User: The target is a GNAT acetyltransferase domain-containing protein from Ferrimonas.

Target sequence: MSCPDLICQPLEVMALPLVDRFYRQHGGKDRCRRHDRVWVARRQGRMVAVARRVPLESHWVLRGLLVDDTERRQGVATELLQCLLEECDEPLWCFALSHLKPLYVSLGFQCLDTAAEPLPKAVAGALAAYRRSQPGLLGFIRS

Starting nanobody, numbered sequentially: DVQLVESGGGLVQPGGSLRLSCAASESSFSRYIMAWYRQGPGEQRELVAVINSFGSTWYADSVKGRFTISRDNAKNMVYLLMSNLRPEDTAVYYCNRLYYEPWGQGTQVTVSS

Structure prediction before any mutation:
Amino acid sequence: MSCPDLICQPLEVMALPLVDRFYRQHGGKDRCRRHDRVWVARRQGRMVAVARRVPLESHWVLRGLLVDDTERRQGVATELLQCLLEECDEPLWCFALSHLKPLYVSLGFQCLDTAAEPLPKAVAGALAAYRRSQPGLLGFIRS
Amino acid sequence: DVQLVESGGGLVQPGGSLRLSCAASESSFSRYIMAWYRQGPGEQRELVAVINSFGSTWYADSVKGRFTISRDNAKNMVYLLMSNLRPEDTAVYYCNRLYYEPWGQGTQVTVSS
């Protein structure tokens, strides 16, 4: 019986420490919180990518996307995000640099610099905080 | 290994139209986010158009309103309909999964009078 090369699936809360280890091993500064909803990608049992839906008051934010450098340009990020989004029936915010706009727009996100409505206070605060280290971040919303 | 074969390129006059095709050999095609890229003489490869598994699209500003990406999941095909072509659209056009390697041979499009 053959297995797929890449398996993307949600991660149980009991396994969140494995994600923190993955971040540390790959230079990431993210840490999981108890209420995060986490998806991982594995190749032959080895974790190669992680992404999380993180609660922010009444909102959800996509955070902590990290792909093992050895797996770059193999479609891993896109497959992981597609899996995560298939189980997402709530609005989802995302912050990303402009060169990633084609990806997020293709996944159904709308860039905020074209939106007419003001940002929710919590989301605006988070974006401002992240812009302190990455001033070029754009906001995205998927309904 | 995914095999992607681009076709439909050729010589066309400015203002003309051309339809590119991309055939994929993999049964998982319907889940992929697919894209067309192009590389003009002496230029870096650039992303032109994207289509996700549900048909939602993105276009580079340079081609918006002139190019249309579409897909046929039953036939494992992606298409790029190019209209109102300009000399600056001259390039080798490549089809691939978004942000995926390696690349196929591409198909040459030349817009010249």

Reply: All structures and outcomes here are computed predictions, untested by experiment.

User: The first trial is E101D, in the binder's CDR3. What happens?

Reply: The model cannot place the starting nanobody reliably, so Glu101 has no contacts to describe. The variant is a better predicted binder and becomes the running best. Asp101 rests against the target's loop residue Arg73, forming a salt bridge and a backbone-to-backbone hydrogen bond. The shorter side chain may hold its charge where both can form together.

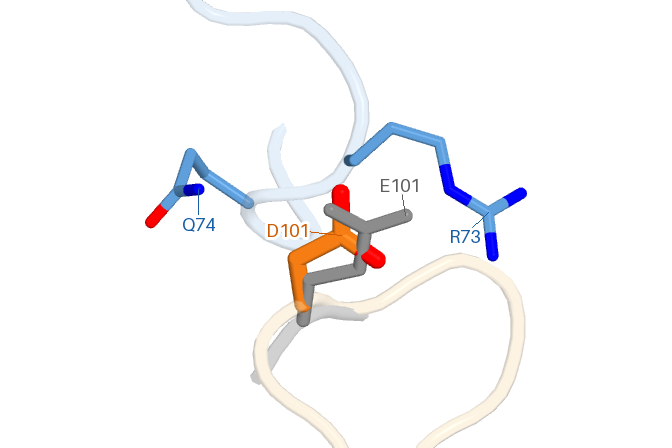
E101D near target Arg73 and Gln74, with the old side chain gray, the new one orange and target residues blue. In every panel, a dashed line is a polar contact in that particular model; the text goes by what most predictions agree on, which may be fewer bonds.

User: What about Y99L with D101S, both in CDR3?

Reply: Tyr99 lies against the target's Leu103, and Asp101 pairs with its Arg73. The pair is predicted to bind much worse and is dropped. No dependable pose remains. Losing the aromatic ring, the negative charge or both could be responsible.

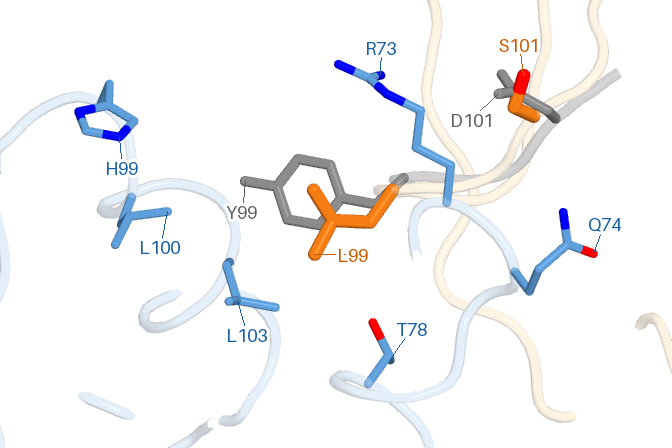
Y99L and D101S near target Arg73, His99 and Leu103.

User: And W58Y in CDR2 with Y100R in CDR3?

Reply: Trp58 covers Pro102 and Val105 on a target helix, while Tyr100 leans on the target's Gln74. These edits are expected to reduce affinity sharply, so neither stays. The binder's placement becomes uncertain. Tyrosine offers less nonpolar surface than tryptophan, and arginine might be repelled by the target's Arg73, but the effects cannot be separated.

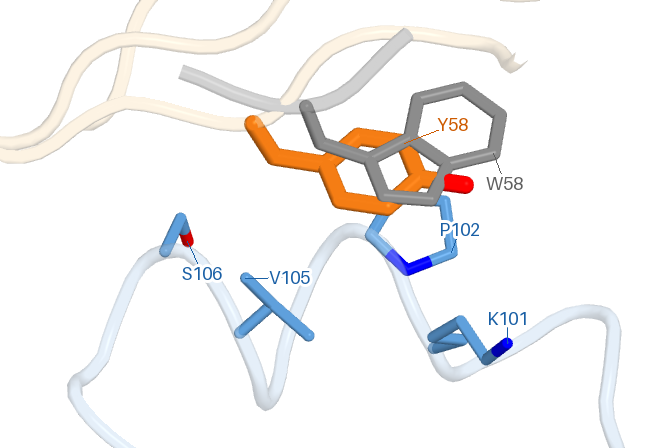
W58Y near target Pro102 and Val105.

User: How does V50L in CDR2 fare with D101T?

Reply: Val50 only grazes the target's Pro102 and Ser106, and Asp101 holds the salt bridge to Arg73. By the model, this variant is far less likely to bind, and the running best stands. It has no settled pose. Threonine cannot supply the charge, though a bulkier Leu50 could also crowd the helix.

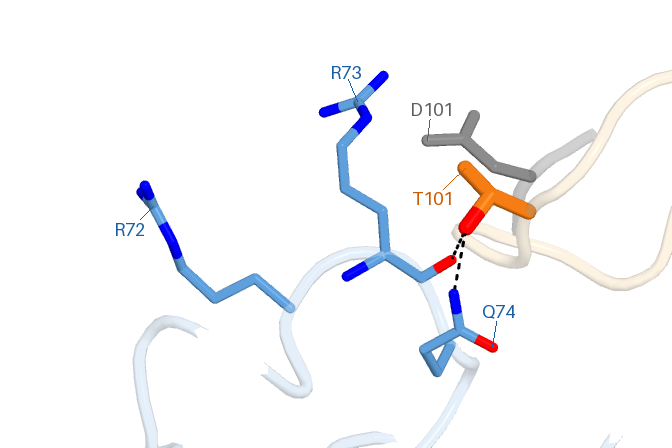
D101T near target Arg73 and Gln74.

User: What does S56I do in CDR2?

Reply: Ser56 has no consistent contact with the target. With isoleucine, the design is expected to be a much stronger binder, and it becomes the running best. Ile56 brushes the target's Val105, Ser106 and Gly108. It may shield the end of that helix from water, although such light contacts do not fully explain so large a gain.

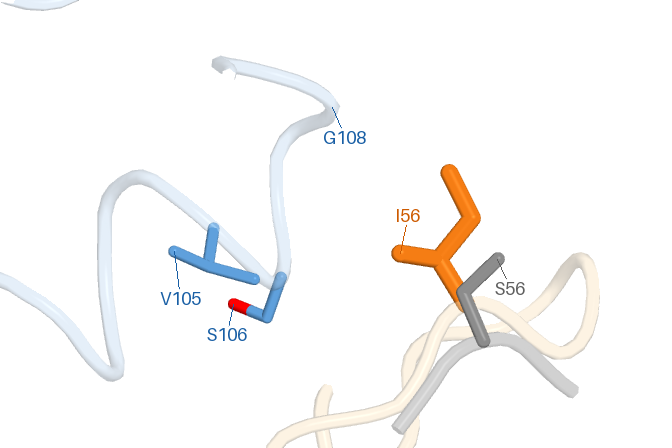
S56I near target Val105, Ser106 and Gly108.

User: What comes of N52H in CDR2 with D101Q?

Reply: Asn52 sits against the target's Ser106 and hydrogen-bonds to its backbone, while Asp101 engages Arg73. The result is a far poorer predicted binder and is set aside. The model finds no convincing pose. Histidine may be too bulky beside the helix, and glutamine removes the charge facing Arg73.

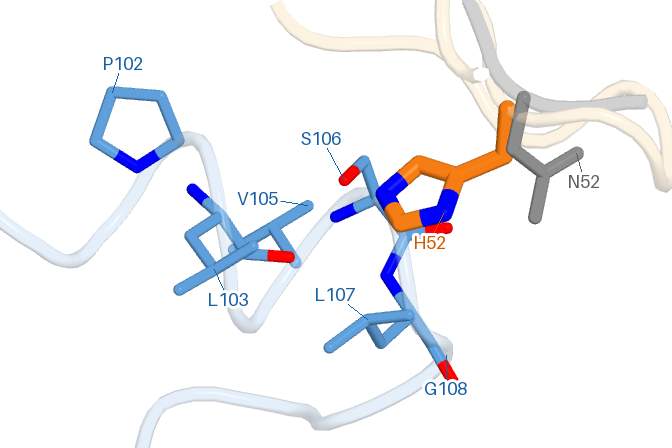
N52H, overlaid on the earlier pose, near target Ser106 and Leu107.

User: And R97S, in CDR3?

Reply: Arg97 forms a salt bridge with Glu79 on another target helix. The edit is expected to reduce affinity greatly, so arginine stays. Ser97 touches the target's Met1 instead. Short and neutral, it cannot pair with Glu79, which suggests that this salt bridge is an important anchor.

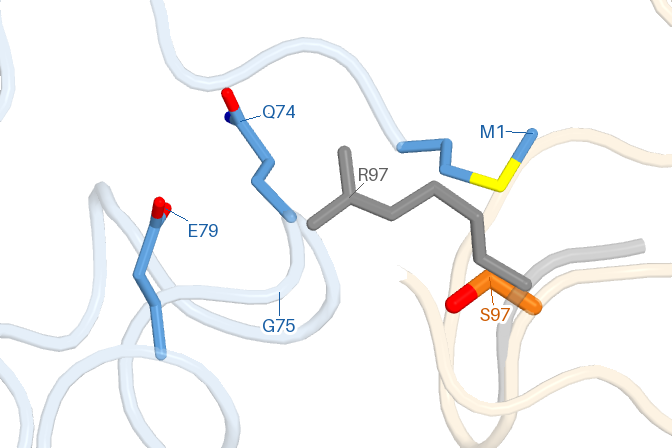
R97S near target Met1 and Glu79.

User: What if I33G in CDR1 is combined with W58Y?

Reply: Ile33 nestles against the target's Thr78, Ser106 and Leu107, and Trp58 against its Pro102 and Val105. This variant is expected to be a much weaker binder and is discarded. Its pose is unresolved. Both edits remove nonpolar surface, and glycine could leave a gap where the two target helices meet.

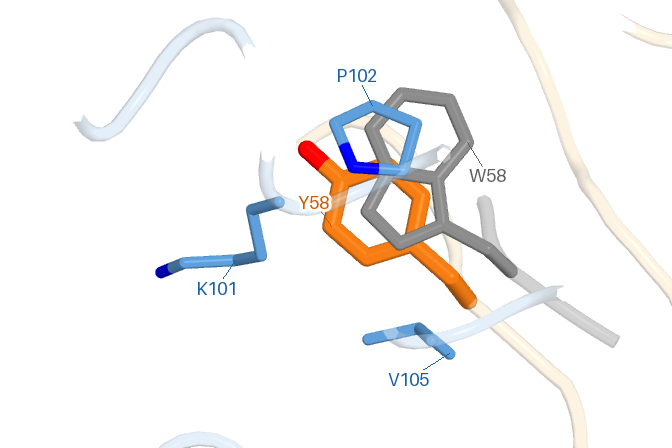
W58Y near target Lys101, Pro102 and Val105.

User: How about N52L with W58Y, both in CDR2?

Reply: Asn52 hydrogen-bonds to the backbone of the target's Ser106, and Trp58 rests on the same helix. The combination is predicted to bind far worse and is not kept. No reliable pose emerges. Leucine gives up the hydrogen bond and adds bulk. W58Y has appeared only alongside other edits, so its own effect is unknown.

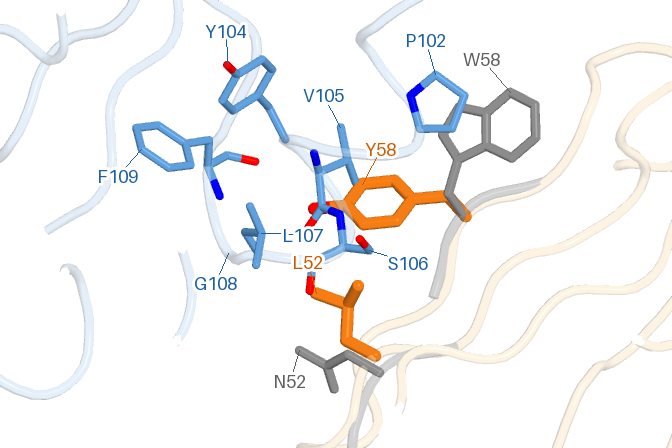
W58Y and N52L, overlaid on the earlier pose, near target Pro102, Val105 and Ser106.

User: And N52G with Y99F?

Reply: Asn52 has its hydrogen bond to the target's Ser106. Tyr99 contacts the target's Leu103 and hydrogen-bonds to the backbone of its His99. Together the edits are expected to enhance affinity, and both join the running best. Gly52 just skims Ser106, while Phe99 lies against Leu100 and Leu103. Both hydrogen bonds are gone, so a closer fit or added nonpolar contact may outweigh them.

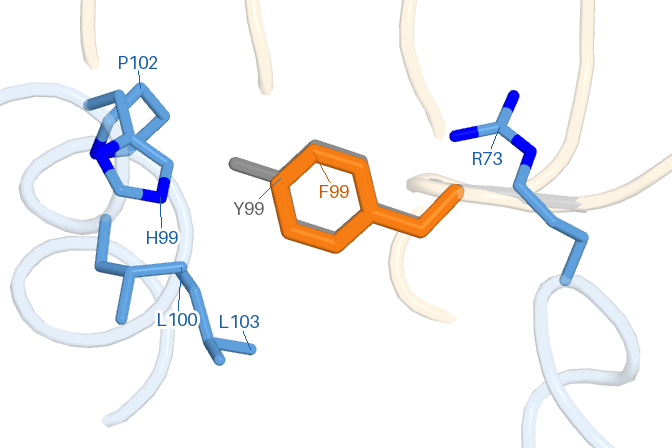
Y99F near target His99, Leu100 and Leu103.

User: What happens with S28K in CDR1 and S53D in CDR2?

Reply: Ser28 makes no lasting target contact, and Ser53 hydrogen-bonds to the target's Gln82. The model finds this variant more likely to bind, making it the running best. Lys28 gains a salt bridge with the target's Asp5, and Asp53 keeps the bond to Gln82. The new charge pair is a plausible reason, but neither edit is tested alone.

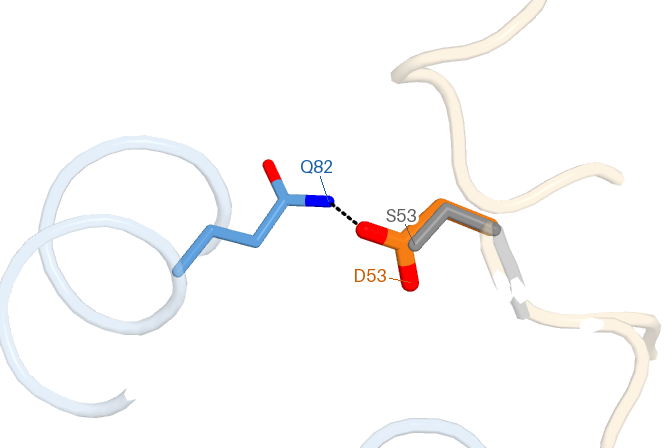
S53D near target Gln82.

User: What about I33A?

Reply: Ile33 now bears on the target's Thr78 and Leu107. Alanine gives a much poorer predicted binder, so isoleucine remains. Ala33 hardly reaches Thr78 and Ser106 and loses Leu107. A methyl group is probably too small to fill the space between the helices.

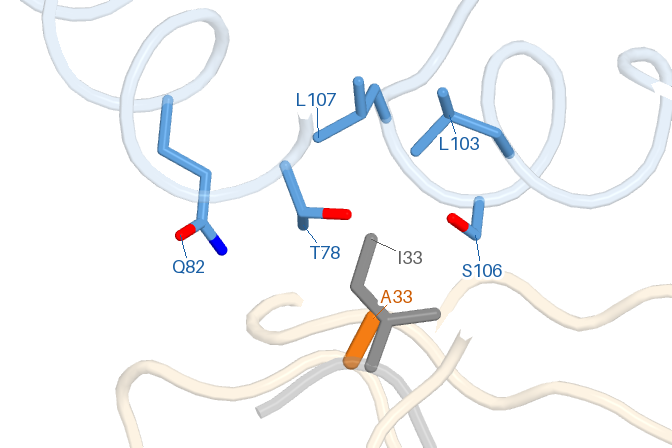
I33A near target Thr78, Ser106 and Leu107.

User: And F99Y, which restores the tyrosine?

Reply: In the running best, Phe99 rests on the target's Leu100. Predicted affinity is essentially unchanged, and phenylalanine is retained. Tyr99 contacts Leu100 and Leu103 and regains the hydrogen bond to the His99 backbone. Either ring seems to serve, which points to N52G as the likelier source of the earlier gain.

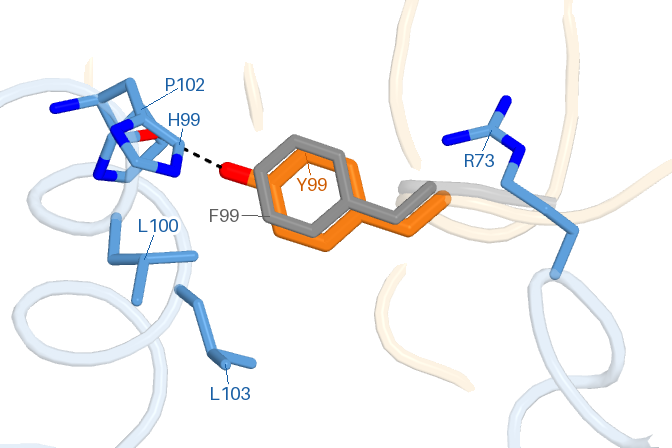
F99Y near target His99, Leu100 and Leu103.

User: How do L98P and F99M fare in CDR3?

Reply: Leu98 touches the target's Leu103, and Phe99 its Leu100. The variant is predicted to bind much worse and is rejected. Pro98 has no regular contact, Met99 makes backbone hydrogen bonds with the target's Gln74 and Gly75, and the binder's Ile56 loses its contact with Ser106. Proline may reshape the loop, pulling it off the leucines, though losing the ring could also contribute.

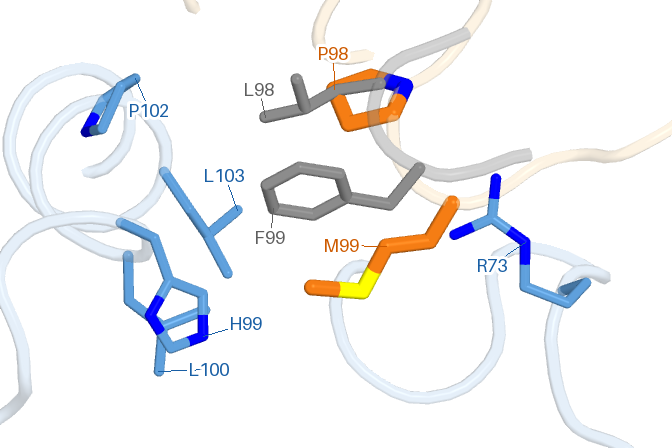
F99M and L98P near target Leu100 and Leu103.

User: What about I33L with Y100N?

Reply: Ile33 contacts the target's Thr78 and Leu107, and Tyr100 its Gln74. This design is predicted to bind about equally well, and the running best is unchanged. Leu33 keeps both contacts. Asn100 still touches Gln74 and adds hydrogen bonds involving the backbone at Arg73 and Gly75. Similar bulk at 33 and polar bonds at 100 may be adequate substitutes, though opposing effects could cancel.

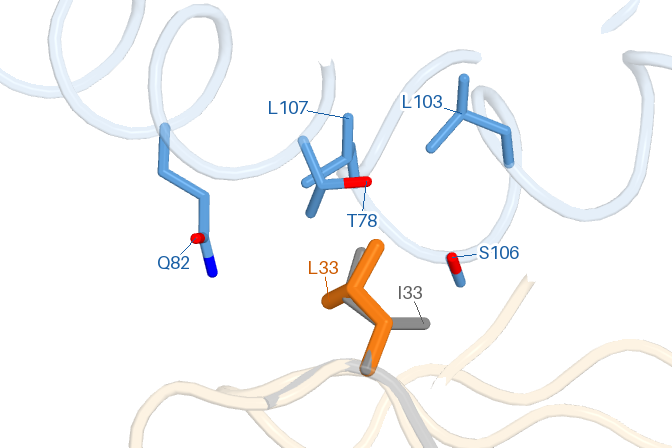
I33L near target Thr78 and Leu107.

User: And Y100W?

Reply: Tyr100 lies along the target's Gln74. Tryptophan is expected to make a weaker binder, so it is not adopted. Trp100 touches both Arg73 and Gln74, and the contacts alone do not explain the loss. The larger ring might disturb the neighboring pairing of Asp101 with Arg73.

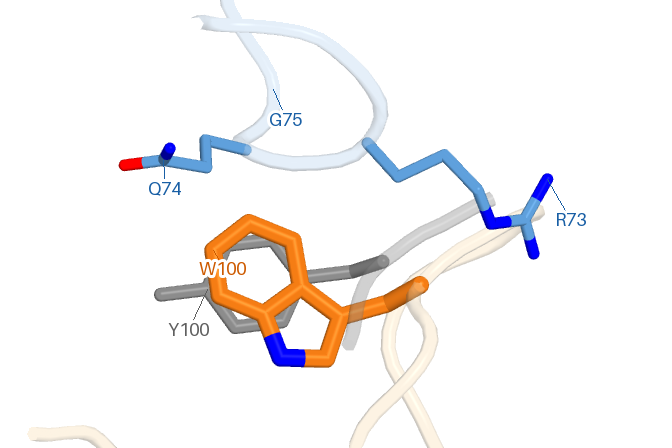
Y100W near target Arg73, Gln74 and Gly75.

User: What does G52L do?

Reply: Gly52 lightly touches the target's Ser106. Leucine is expected to reduce affinity steeply, so glycine stays. The model can no longer place the binder with confidence. Space here is probably tight, which fits the earlier results with histidine, leucine and glycine.

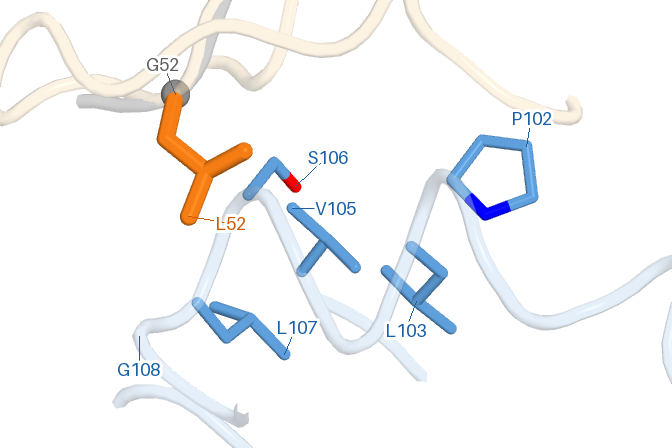
G52L, overlaid on the earlier pose, near target Ser106 and Leu107.

User: Which design is best overall, and what does this target want?

Reply: The best carries S28K, N52G, S53D, S56I, Y99F and E101D. It is a far better predicted binder than the start, with a confidently modelled interface.

Its sequence is: DVQLVESGGGLVQPGGSLRLSCAASESKFSRYIMAWYRQGPGEQRELVAVIGDFGITWYADSVKGRFTISRDNAKNMVYLLMSNLRPEDTAVYYCNRLFYDPWGQGTQVTVSS

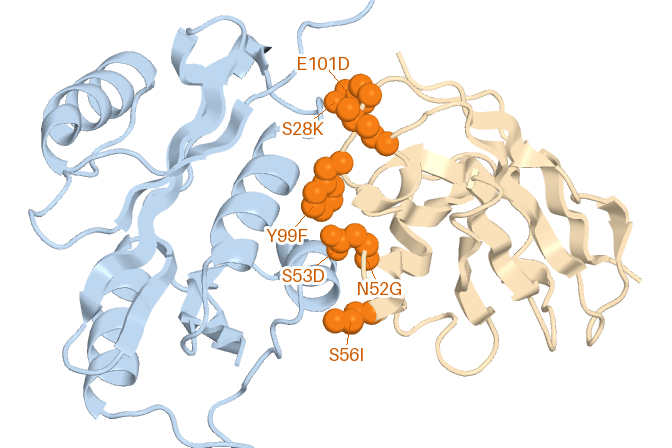
The final complex, with the target pale blue, the binder pale orange and side chains changed from the start as orange spheres.

The predictions favor nonpolar cover for the target helix running from His99 to Leu107. On the binder, that means isoleucine or leucine at 33, isoleucine at 56, and phenylalanine or tyrosine at 99, with tiny glycine at 52. Trp58, Leu98 and the framework's Leu47 also rest on this helix, though their individual contributions are untested.

Around that patch, the predictions favor matched charges: binder Asp101 with target Arg73, Arg97 with Glu79, Lys28 with Asp5, and the unedited Arg31 with Glu86. Binder Asp53 hydrogen-bonds to target Gln82, and position 100 takes tyrosine, or possibly asparagine, against target Gln74.

They argue against bulk at 52, small residues at 33, tryptophan at 100 and losing the charge at 97. Neutral residues at 101, tyrosine at 58 and proline at 98 also look risky, although each appears only alongside another edit.